The site on As/Sb reductase from Trypanosoma posed a problem of mixed chemistry. Arginines and aspartates lay among aromatic rings and small polar groups, so an antibody Fv had to cover nonpolar surface while accommodating charges of both signs. All structures and outcomes here were computed rather than measured, and the predicted effects on binding may be mistaken.

Target sequence: MPANYTYMDPSELVALLDDGERCASVAVIDCRDDDRAEGFIVGSVHFPSSSQLERRIHELAASLEEEGRTVIVFHCSFSQVRGPRAANRFAAALREKAICTLSVYVLRGGWNYFYAVYGVSRPELIVQ

Starting design: VH: EVQLQQSGPELVKPGASVKISCKASGYTFTSDYINWMKQSPEKSLEWIGEIDPDDGETTDNQKFKAKATLTVDKSSSTAYMQLKSLTSEDSAVYYCAREDLAYWGQGTSVTVSS VL: DIVLTQSPASLAVSLGQRATISCRASESIEHDGTVFLQWYQQKPGQPPKVLIYAGSLLISGVPARFSGSGSGTDFSLNIHPVEEDDIAMYFCQQLLELPYTFGGGTKLEIK

Co-folded model of the target and the binder:
Amino acid sequence: MPANYTYMDPSELVALLDDGERCASVAVIDCRDDDRAEGFIVGSVHFPSSSQLERRIHELAASLEEEGRTVIVFHCSFSQVRGPRAANRFAAALREKAICTLSVYVLRGGWNYFYAVYGVSRPELIVQ
Amino acid sequence: EVQLQQSGPELVKPGASVKISCKASGYTFTSDYINWMKQSPEKSLEWIGEIDPDDGETTDNQKFKAKATLTVDKSSSTAYMQLKSLTSEDSAVYYCAREDLAYWGQGTSVTVSS
Amino acid sequence: DIVLTQSPASLAVSLGQRATISCRASESIEHDGTVFLQWYQQKPGQPPKVLIYAGSLLISGVPARFSGSGSGTDFSLNIHPVEEDDIAMYFCQQLLELPYTFGGGTKLEIK
């Protein structure tokens, strides 16, 4: 199936997070479970792929709309399987409800790459 | 610490079946896919399939569809692979893996001997 | 199925020198700027260990002397400088399309 999301580089995400106006419209969705305990991107939403995924996706979409989030960035440790699959399911749920105000992305390289680039140089973006 | 602990070596006769276990610990078992690989004596690696432990759904390599059956037991956090109608060509080391095939179990040697 | 062809099958390199291992895919394994290639190291009696994902990104804890490069269908793993601990088999693997497939492997030895 064609991907229903676009990849976003860590630098693009950081630029959005650093933007005083746009940061409020960005939501980072962390699909890790217990490996999130090693550290995570500040302000990210913990959305593990471990349960009633379809029901939880609808709840997530409703919450993000209510908060005015328009740029939704999914990731896992490597963003090769878990994150992309969650992003695709989320995008499909948006289509079913004819929601066109949320743009869906996957963070290229996942947590591993984000931390490699910014973990030391931008510690304020990380909660450990 | 995340661990995938596989069952021990199997020495079996042609035509028999074997069931290999892969016990997960250190993470939520239903949060990630379990993949299975075969490594032949000449060191070639083949992907057998994957299972979603949350609902038990599988995606199988067509080459192994008649040979291997993947299942899970949520209560014991264990994935299983059953190999049936064994022949000498099934003699290999079998691995389970998770997280984009980044974390692998220690392997289970299966030897089919007449 | 996407076929991955590794070369050479065997490689002997002096300590401190560079080892280069090639992986060629039968069709592109790159999509939307993301490369779907992993490199593994396998020592005797051990499972494969992933070193590099997404073609060029290092797994946490892997020394920087390992590097991956390439795009489209042509990829390389470089080890520089080669150390004694690097004696192993090396495999590439694609994650773009099911069934996932592996290269045939390259044995690295120290001469």
């Amino acid at each position: 199936m064609p991907a229903n999301y676009t990849y976003m580089d860590p630098s693009e995400l950081v630029a959005l997070l650093d933007d005083g106006e746009r940061c409020a419209s960005v939501a980072v969705i962390d699909c890790r479970d217990d490996d999130r305990a090693e550290g995570f991107i500040v302000g990210s939403v913990h959305f593990p792929s471990s349960s009633q995924l379809e029901r939880r996706i609808h709840e997530l979409a409703a919450s993000l709309e209510e908060e005015g989030r328009t740029v939704i960035v999914f990731h896992c440790s490597f963003s090769q399987v878990r994150g992309p699959r969650a992003a695709n399911r989320f995008a499909a749920a948006l289509r079913e409800k004819a929601i066109c105000t949320l743009s869906v992305y996957v963070l290229r390289g996942g947590w591993n790459y984000f931390y490699a680039v910014y973990g030391v140089s931008r510690p304020e973006l990380i909660v450990q | 610490e995340v661990q995938l602990q596989q069952s021990g070596p199997e020495l079996v006769k042609p035509g028999a079946s074997v069931k290999i276990s892969c016990k997960a610990s250190g993470y939520t078992f239903t949060s990630d896919y379990i993949n299975w690989m075969k490594q032949s004596p000449e060191k070639s690696l083949e992907w057998i399939g994957e299972i979603d432990p949350d609902d038990g759904e599988t995606t199988d390599n067509q080459k192994f569809k008649a040979k291997a059956t993947l299942t899970v037991d949520k209560s014991s956090s264990t994935a299983y692979m059953q190999l049936k109608s064994l022949t000498s060509e099934d003699s290999a080391v079998y691995y389970c893996a998770r997280e984009d095939l980044a974390y692998w179990g220690q392997g289970t040697s299966v030897t089919v001997s007449s | 199925d996407i076929v991955l062809t590794q070369s050479p099958a065997s490689l002997a390199v002096s300590l401190g020198q560079r080892a280069t291992i090639s992986c060629r895919a039968s069709e592109s394994i790159e999509h939307d700027g993301t490369v779907f290639l992993q490199w593994y190291q396998q020592k005797p009696g051990q499972p494969p260990k992933v070193l590099i994902y997404a073609g060029s990104l290092l797994i946490s804890g892997v020394p920087a002397r390992f590097s991956g490069s390439g795009s489209g269908t042509d990829f390389s793993l470089n080890i520089h400088p080669v150390e004694e601990d690097d004696i192993a088999m090396y495999f590439c693997q694609q994650l773009l399309e099911l069934p996932y497939t592996f290269g045939g492997g390259t044995k690295l030895e120290i001469k």

Numbering ran sequentially along each chain, without an antibody numbering scheme. Residues labelled heavy-chain or light-chain belonged to the binder.

Trial 1 evaluated light-chain Ile59Val, which was predicted to help binding. This CDR-L2 position packed against target Phe78 both before and after losing a methyl group. The smaller branched side chain may have fitted the ring more comfortably, but hydrogen bonds also shifted in the heavy chain, and the contacts gave no clear cause. The variant became the current lead.

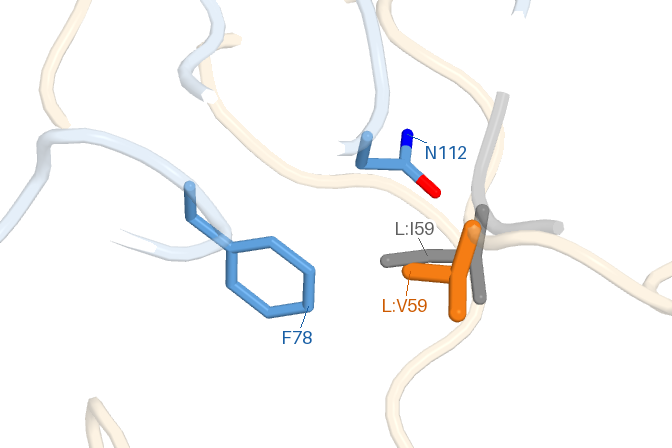
Light-chain Ile59Val near target Phe78 and Asn112, with the old side chain gray, the new one orange and target residues blue. Only one of the repeated predictions is pictured each time, with dashes for its possible hydrogen bonds; the text counts only contacts that most of the models share.

In trial 2, heavy-chain Asp54Ser + light-chain Leu58Phe + light-chain Val59Tyr had a far looser predicted hold than the current lead. In CDR-H2, Asp54 had hydrogen-bonded to target Ser51 and the backbone of Gln52, whereas serine only grazed Ser50 and Ser51. The new light-chain rings kept their predecessors' contacts, but neighbouring light-chain Ser60 lost its backbone bond to target Asn112. Lost hydrogen bonds, added bulk or both could have been responsible, and the set was dropped.

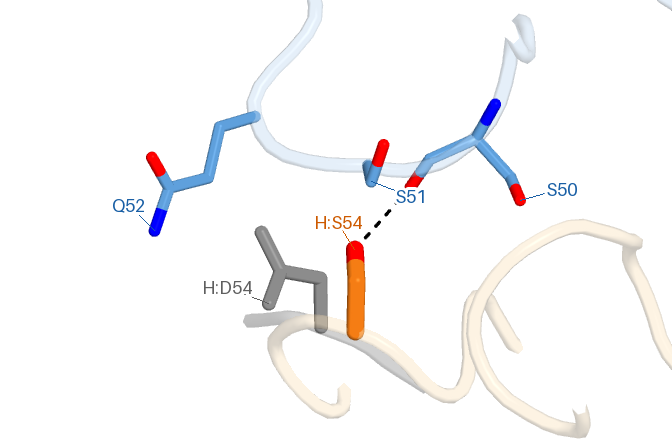
Heavy-chain Asp54Ser beside target Ser50, Ser51 and Gln52.

Trial 3 set light-chain Tyr53Trp against the current lead, and the predicted advantage went to the lead by a wide margin. This framework tyrosine had packed against target Phe78, Gly109 and Asn112, and hydrogen-bonded to Asn112 and the backbones of Gly109 and Tyr113. Tryptophan still touched Phe78 and Asn112 but made none of those bonds. The site apparently suited a ring tipped with a hydroxyl, which the larger indole could not imitate. Tyrosine stayed.

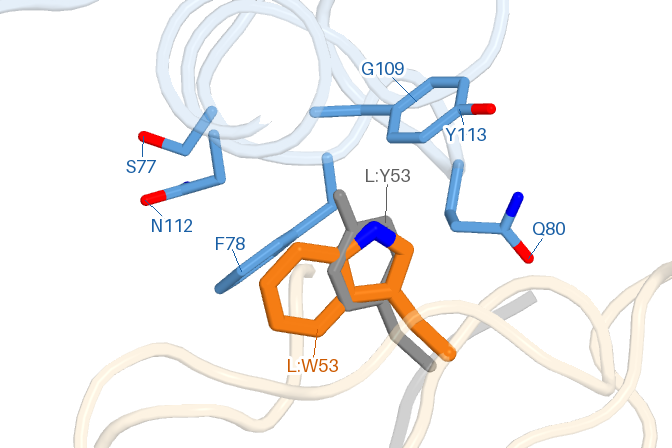
Light-chain Tyr53Trp among target Phe78, Gly109, Asn112 and Tyr113.

The light-chain Leu95Val variant of trial 4 was predicted to bind much like the current lead. Leucine in CDR-L3 had only brushed target Gln80 and Val81, while valine packed against Gln80. That small hydrophobic adjustment seemed to count for little alone and was not adopted at this point.

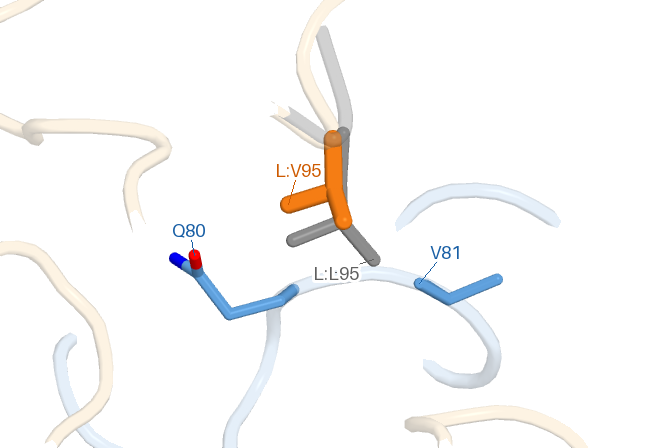
Light-chain Leu95Val next to target Gln80 and Val81.

For trial 5, heavy-chain Ser31Asn + light-chain Val35Asn + light-chain Leu95Val, the modelled interface bound better. Asn31 in CDR-H1 kept serine's hydrogen bond to target Asp33, and its longer side chain also reached Pro48. Light-chain position 35 bonded to target Gln80 through its backbone, as before, and Val95 packed against Gln80 and Val81. Elsewhere, heavy-chain Glu99 gained a salt bridge to target Arg85 and moved clear of the like charges on Asp34 and Asp35. Since Leu95Val alone had been neutral, the gain probably needed at least one asparagine. All three edits entered the current lead.

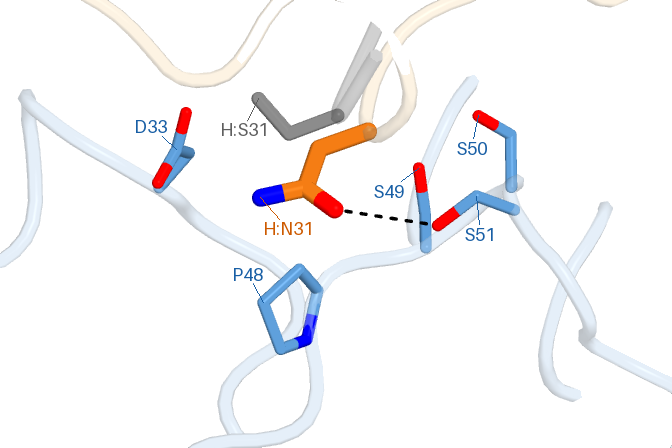
Heavy-chain Ser31Asn near target Asp33, Pro48 and Ser49.

Trial 6, light-chain Glu97Asp, amounted to a neutral change in predicted binding. Neither acid made steady contact with the target from this CDR-L3 position. Heavy-chain Glu99 lost its salt bridge to target Arg85 without evident cost. The edit was left out.

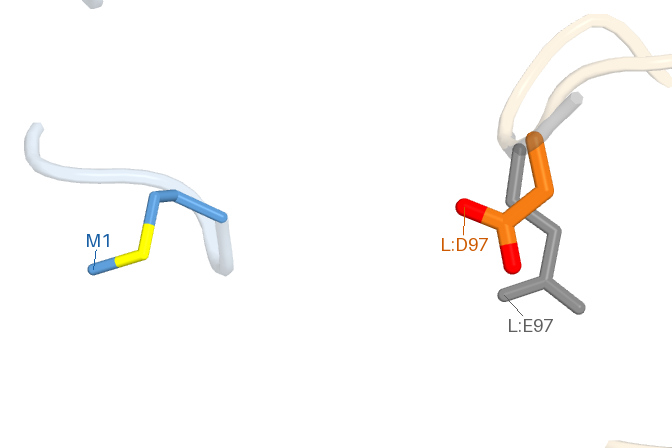
Light-chain Glu97Asp, shown with target Met1.

Trial 7 tested light-chain Glu97Ser, which neither helped nor hurt computed binding. Serine also lacked a steady partner, suggesting that charge mattered here no more than length had. Glutamate remained.

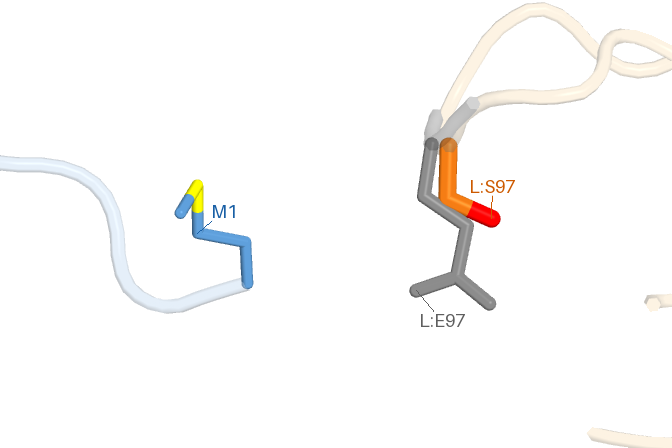
Light-chain Glu97Ser, shown with target Met1.

Judged against the current lead, heavy-chain Thr30Tyr + heavy-chain Asp32Asn + heavy-chain Glu99Gln in trial 8 had a predicted hold neither firmer nor looser. Tyr30 gained a backbone hydrogen bond to target Ser50, and Asn32 removed a negative charge from beside target Asp33 and Asp34. In CDR-H3, Gln99 still packed against target Arg82 but gave up contact with Val81 and the salt bridge to Arg85. Gains and losses may have cancelled, or each may have been small. None of the edits was kept.

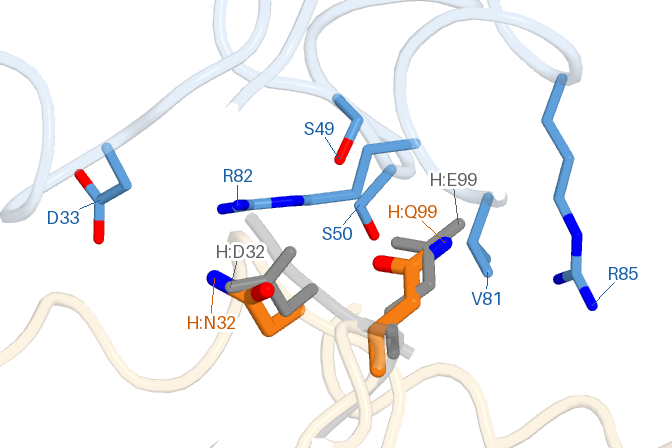
Heavy-chain Glu99Gln and Asp32Asn with target Asp33, Ser50, Val81, Arg82 and Arg85.

Heavy-chain Glu99Phe versus the current lead, in trial 9, was a predicted tie. The ring packed against target Asp35 and Arg82, giving up the Arg85 salt bridge, while heavy-chain Arg98 gained one to target Asp33. An acid at position 99 thus seemed dispensable, perhaps because it lay within reach of both positive and negative target groups. The lead was unchanged.

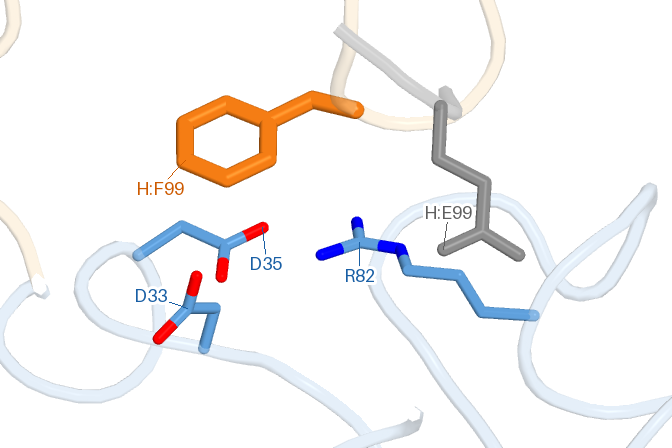
Heavy-chain Glu99Phe near target Asp33, Asp35 and Arg82, with the old binder laid onto the new pose.

In trial 10, the light-chain Ser60Leu variant was essentially no different from the current lead in expected binding. Leucine in CDR-L2 kept the backbone bond to target Asn112 and added packing against Asn112, Tyr115 and Ala116. However, CDR-L1 lost contacts with target Tyr5 and Thr6, and light-chain Ala54 lost its bond to Gln80. These losses may have offset the extra hydrophobic contact, and serine was retained.

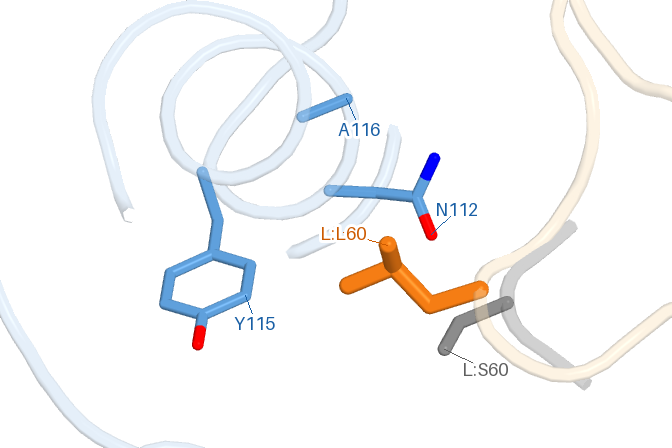
Light-chain Ser60Leu beside target Asn112, Tyr115 and Ala116.

With heavy-chain Asn31Ser + light-chain Val59Ile + light-chain Val95Leu in trial 11, the interface was predicted to bind worse. All three edits restored starting residues. Ser31 lost the hydrogen bond to target Asp33 and the contact with Pro48, Leu95 no longer packed against Val81, and Ile59 still met Phe78. The result agreed with the earlier gains without separating their contributions, and the reversions were discarded.

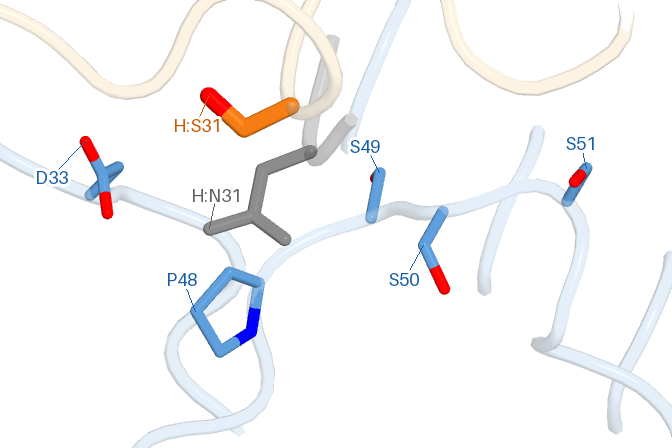
Heavy-chain Asn31Ser near target Asp33, Pro48 and Ser49.

Trial 12, heavy-chain Asp55Ser + heavy-chain Ala102Asp + light-chain Asp32Ser, came out as a predicted improvement. Position 55 in CDR-H2 had no steady target contact either way. Asp102 in CDR-H3 packed against target Phe78, which alanine had not steadily touched in the current lead. Ser32 in CDR-L1 preserved the packing against target Thr6 and Tyr7 and the backbone-mediated bonds to Tyr7 and Arg108, so these needed no carboxylate. The new packing or the redistributed charge may have helped, but no edit was isolated. All three were carried forward.

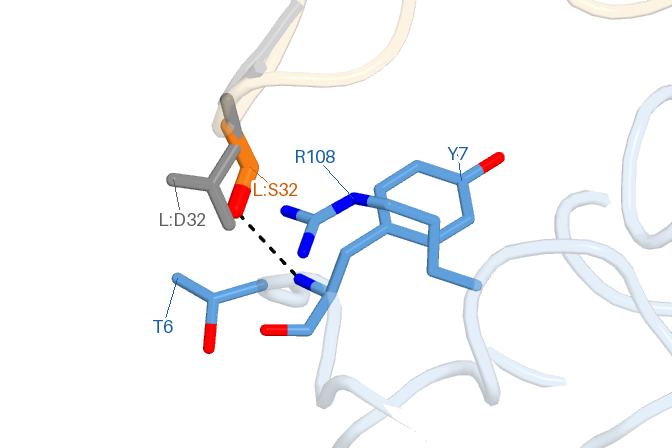
Light-chain Asp32Ser against target Thr6, Tyr7 and Arg108.

Trial 13 examined heavy-chain Thr28Tyr + light-chain Gly33Asp + light-chain Gln38Asn, which hurt predicted binding. Tyr28 gained a backbone bond to target Asp33, and light-chain Asp33, like the glycine, hardly reached target Arg108. Asn38 formed a hydrogen bond to target Gln80, but light-chain Asn35 and Phe36 lost their contacts with that residue, and light-chain His31 lost its packing against target Tyr7. Disturbance of CDR-L1 plausibly outweighed the new bonds, and the set was rejected.

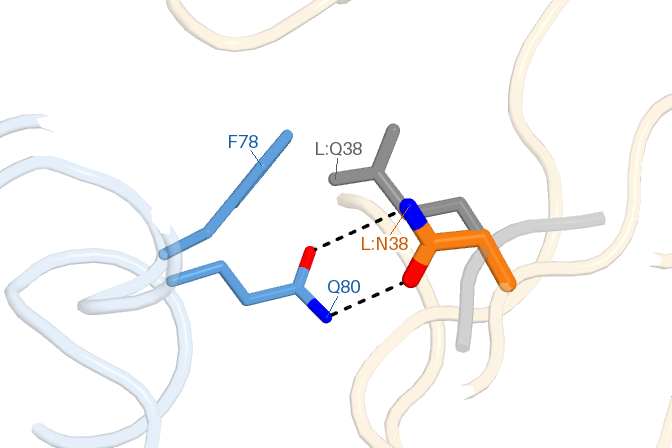
Light-chain Gln38Asn beside target Phe78 and Gln80.

In trial 14, heavy-chain Tyr33Val + heavy-chain Asp102Gln + light-chain Tyr53Asp had a far looser computed hold than the current lead. Tyr33 in CDR-H1 had packed against target Arg85 and hydrogen-bonded to Arg89, while Asp102 and Tyr53 had both met target Phe78. The variant could not be placed reliably on the target, so its contacts were unknown. Removing two interface rings was a likely cause, though blame could not be divided. The edits were dropped.

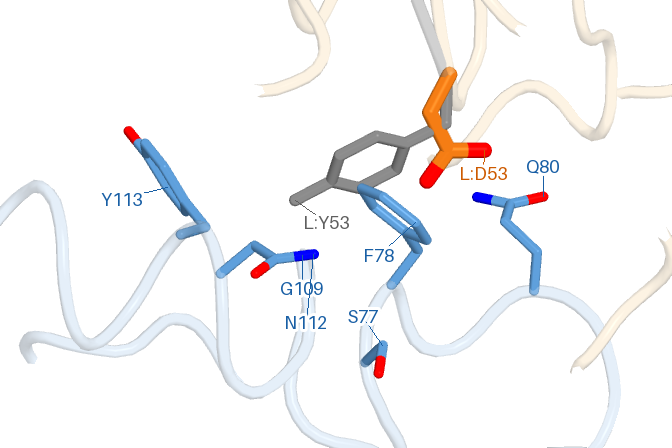
Light-chain Tyr53Asp with target Phe78, Gln80, Gly109, Asn112 and Tyr113.

The best design overall came from trial 12. It carried heavy-chain Ser31Asn + Asp55Ser + Ala102Asp and light-chain Asp32Ser + Val35Asn + Ile59Val + Leu95Val, and was predicted to bind far better than the start, with a confidently modelled interface.

Final design: VH: EVQLQQSGPELVKPGASVKISCKASGYTFTNDYINWMKQSPEKSLEWIGEIDPDSGETTDNQKFKAKATLTVDKSSSTAYMQLKSLTSEDSAVYYCAREDLDYWGQGTSVTVSS VL: DIVLTQSPASLAVSLGQRATISCRASESIEHSGTNFLQWYQQKPGQPPKVLIYAGSLLVSGVPARFSGSGSGTDFSLNIHPVEEDDIAMYFCQQVLELPYTFGGGTKLEIK

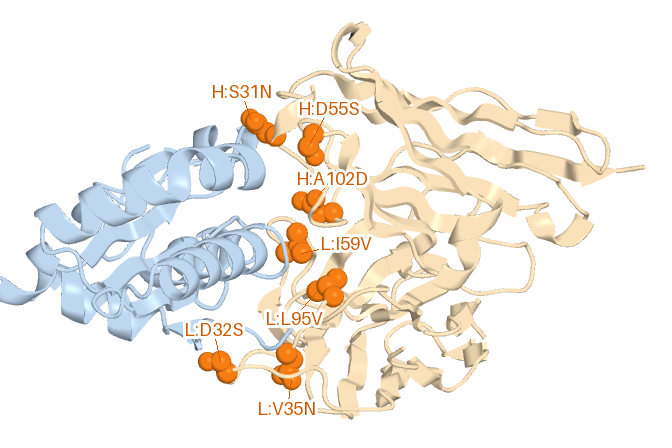
The final complex, with the target pale blue, the binder pale orange and side chains that differ from the start as orange spheres.

Taken together, the predictions favored tyrosine at light-chain 53, packing against target Phe78 and hydrogen-bonding to Gly109 and Asn112, with compact valine nearby at light-chain 59. They favored an undisturbed CDR-L1 along target Tyr7, Gln80 and Arg108. On evidence from combined edits only, they also favored heavy-chain Asn31 at target Asp33 and Pro48, heavy-chain Tyr33 at Arg85 and Arg89, heavy-chain Asp54 at Ser51, and heavy-chain Asp102 against Phe78. Heavy-chain Glu50 and Asp100 paired with target Arg85 and Arg82, and heavy-chain Arg98 with target Asp34, though these positions were never edited. Heavy-chain 99 and light-chain 60 and 97 tolerated the substitutions tried. The predictions argued against replacing light-chain Tyr53 and, less certainly, against bulky rings at light-chain 58 and 59 or new hydrogen bonds gained at the expense of established loop contacts.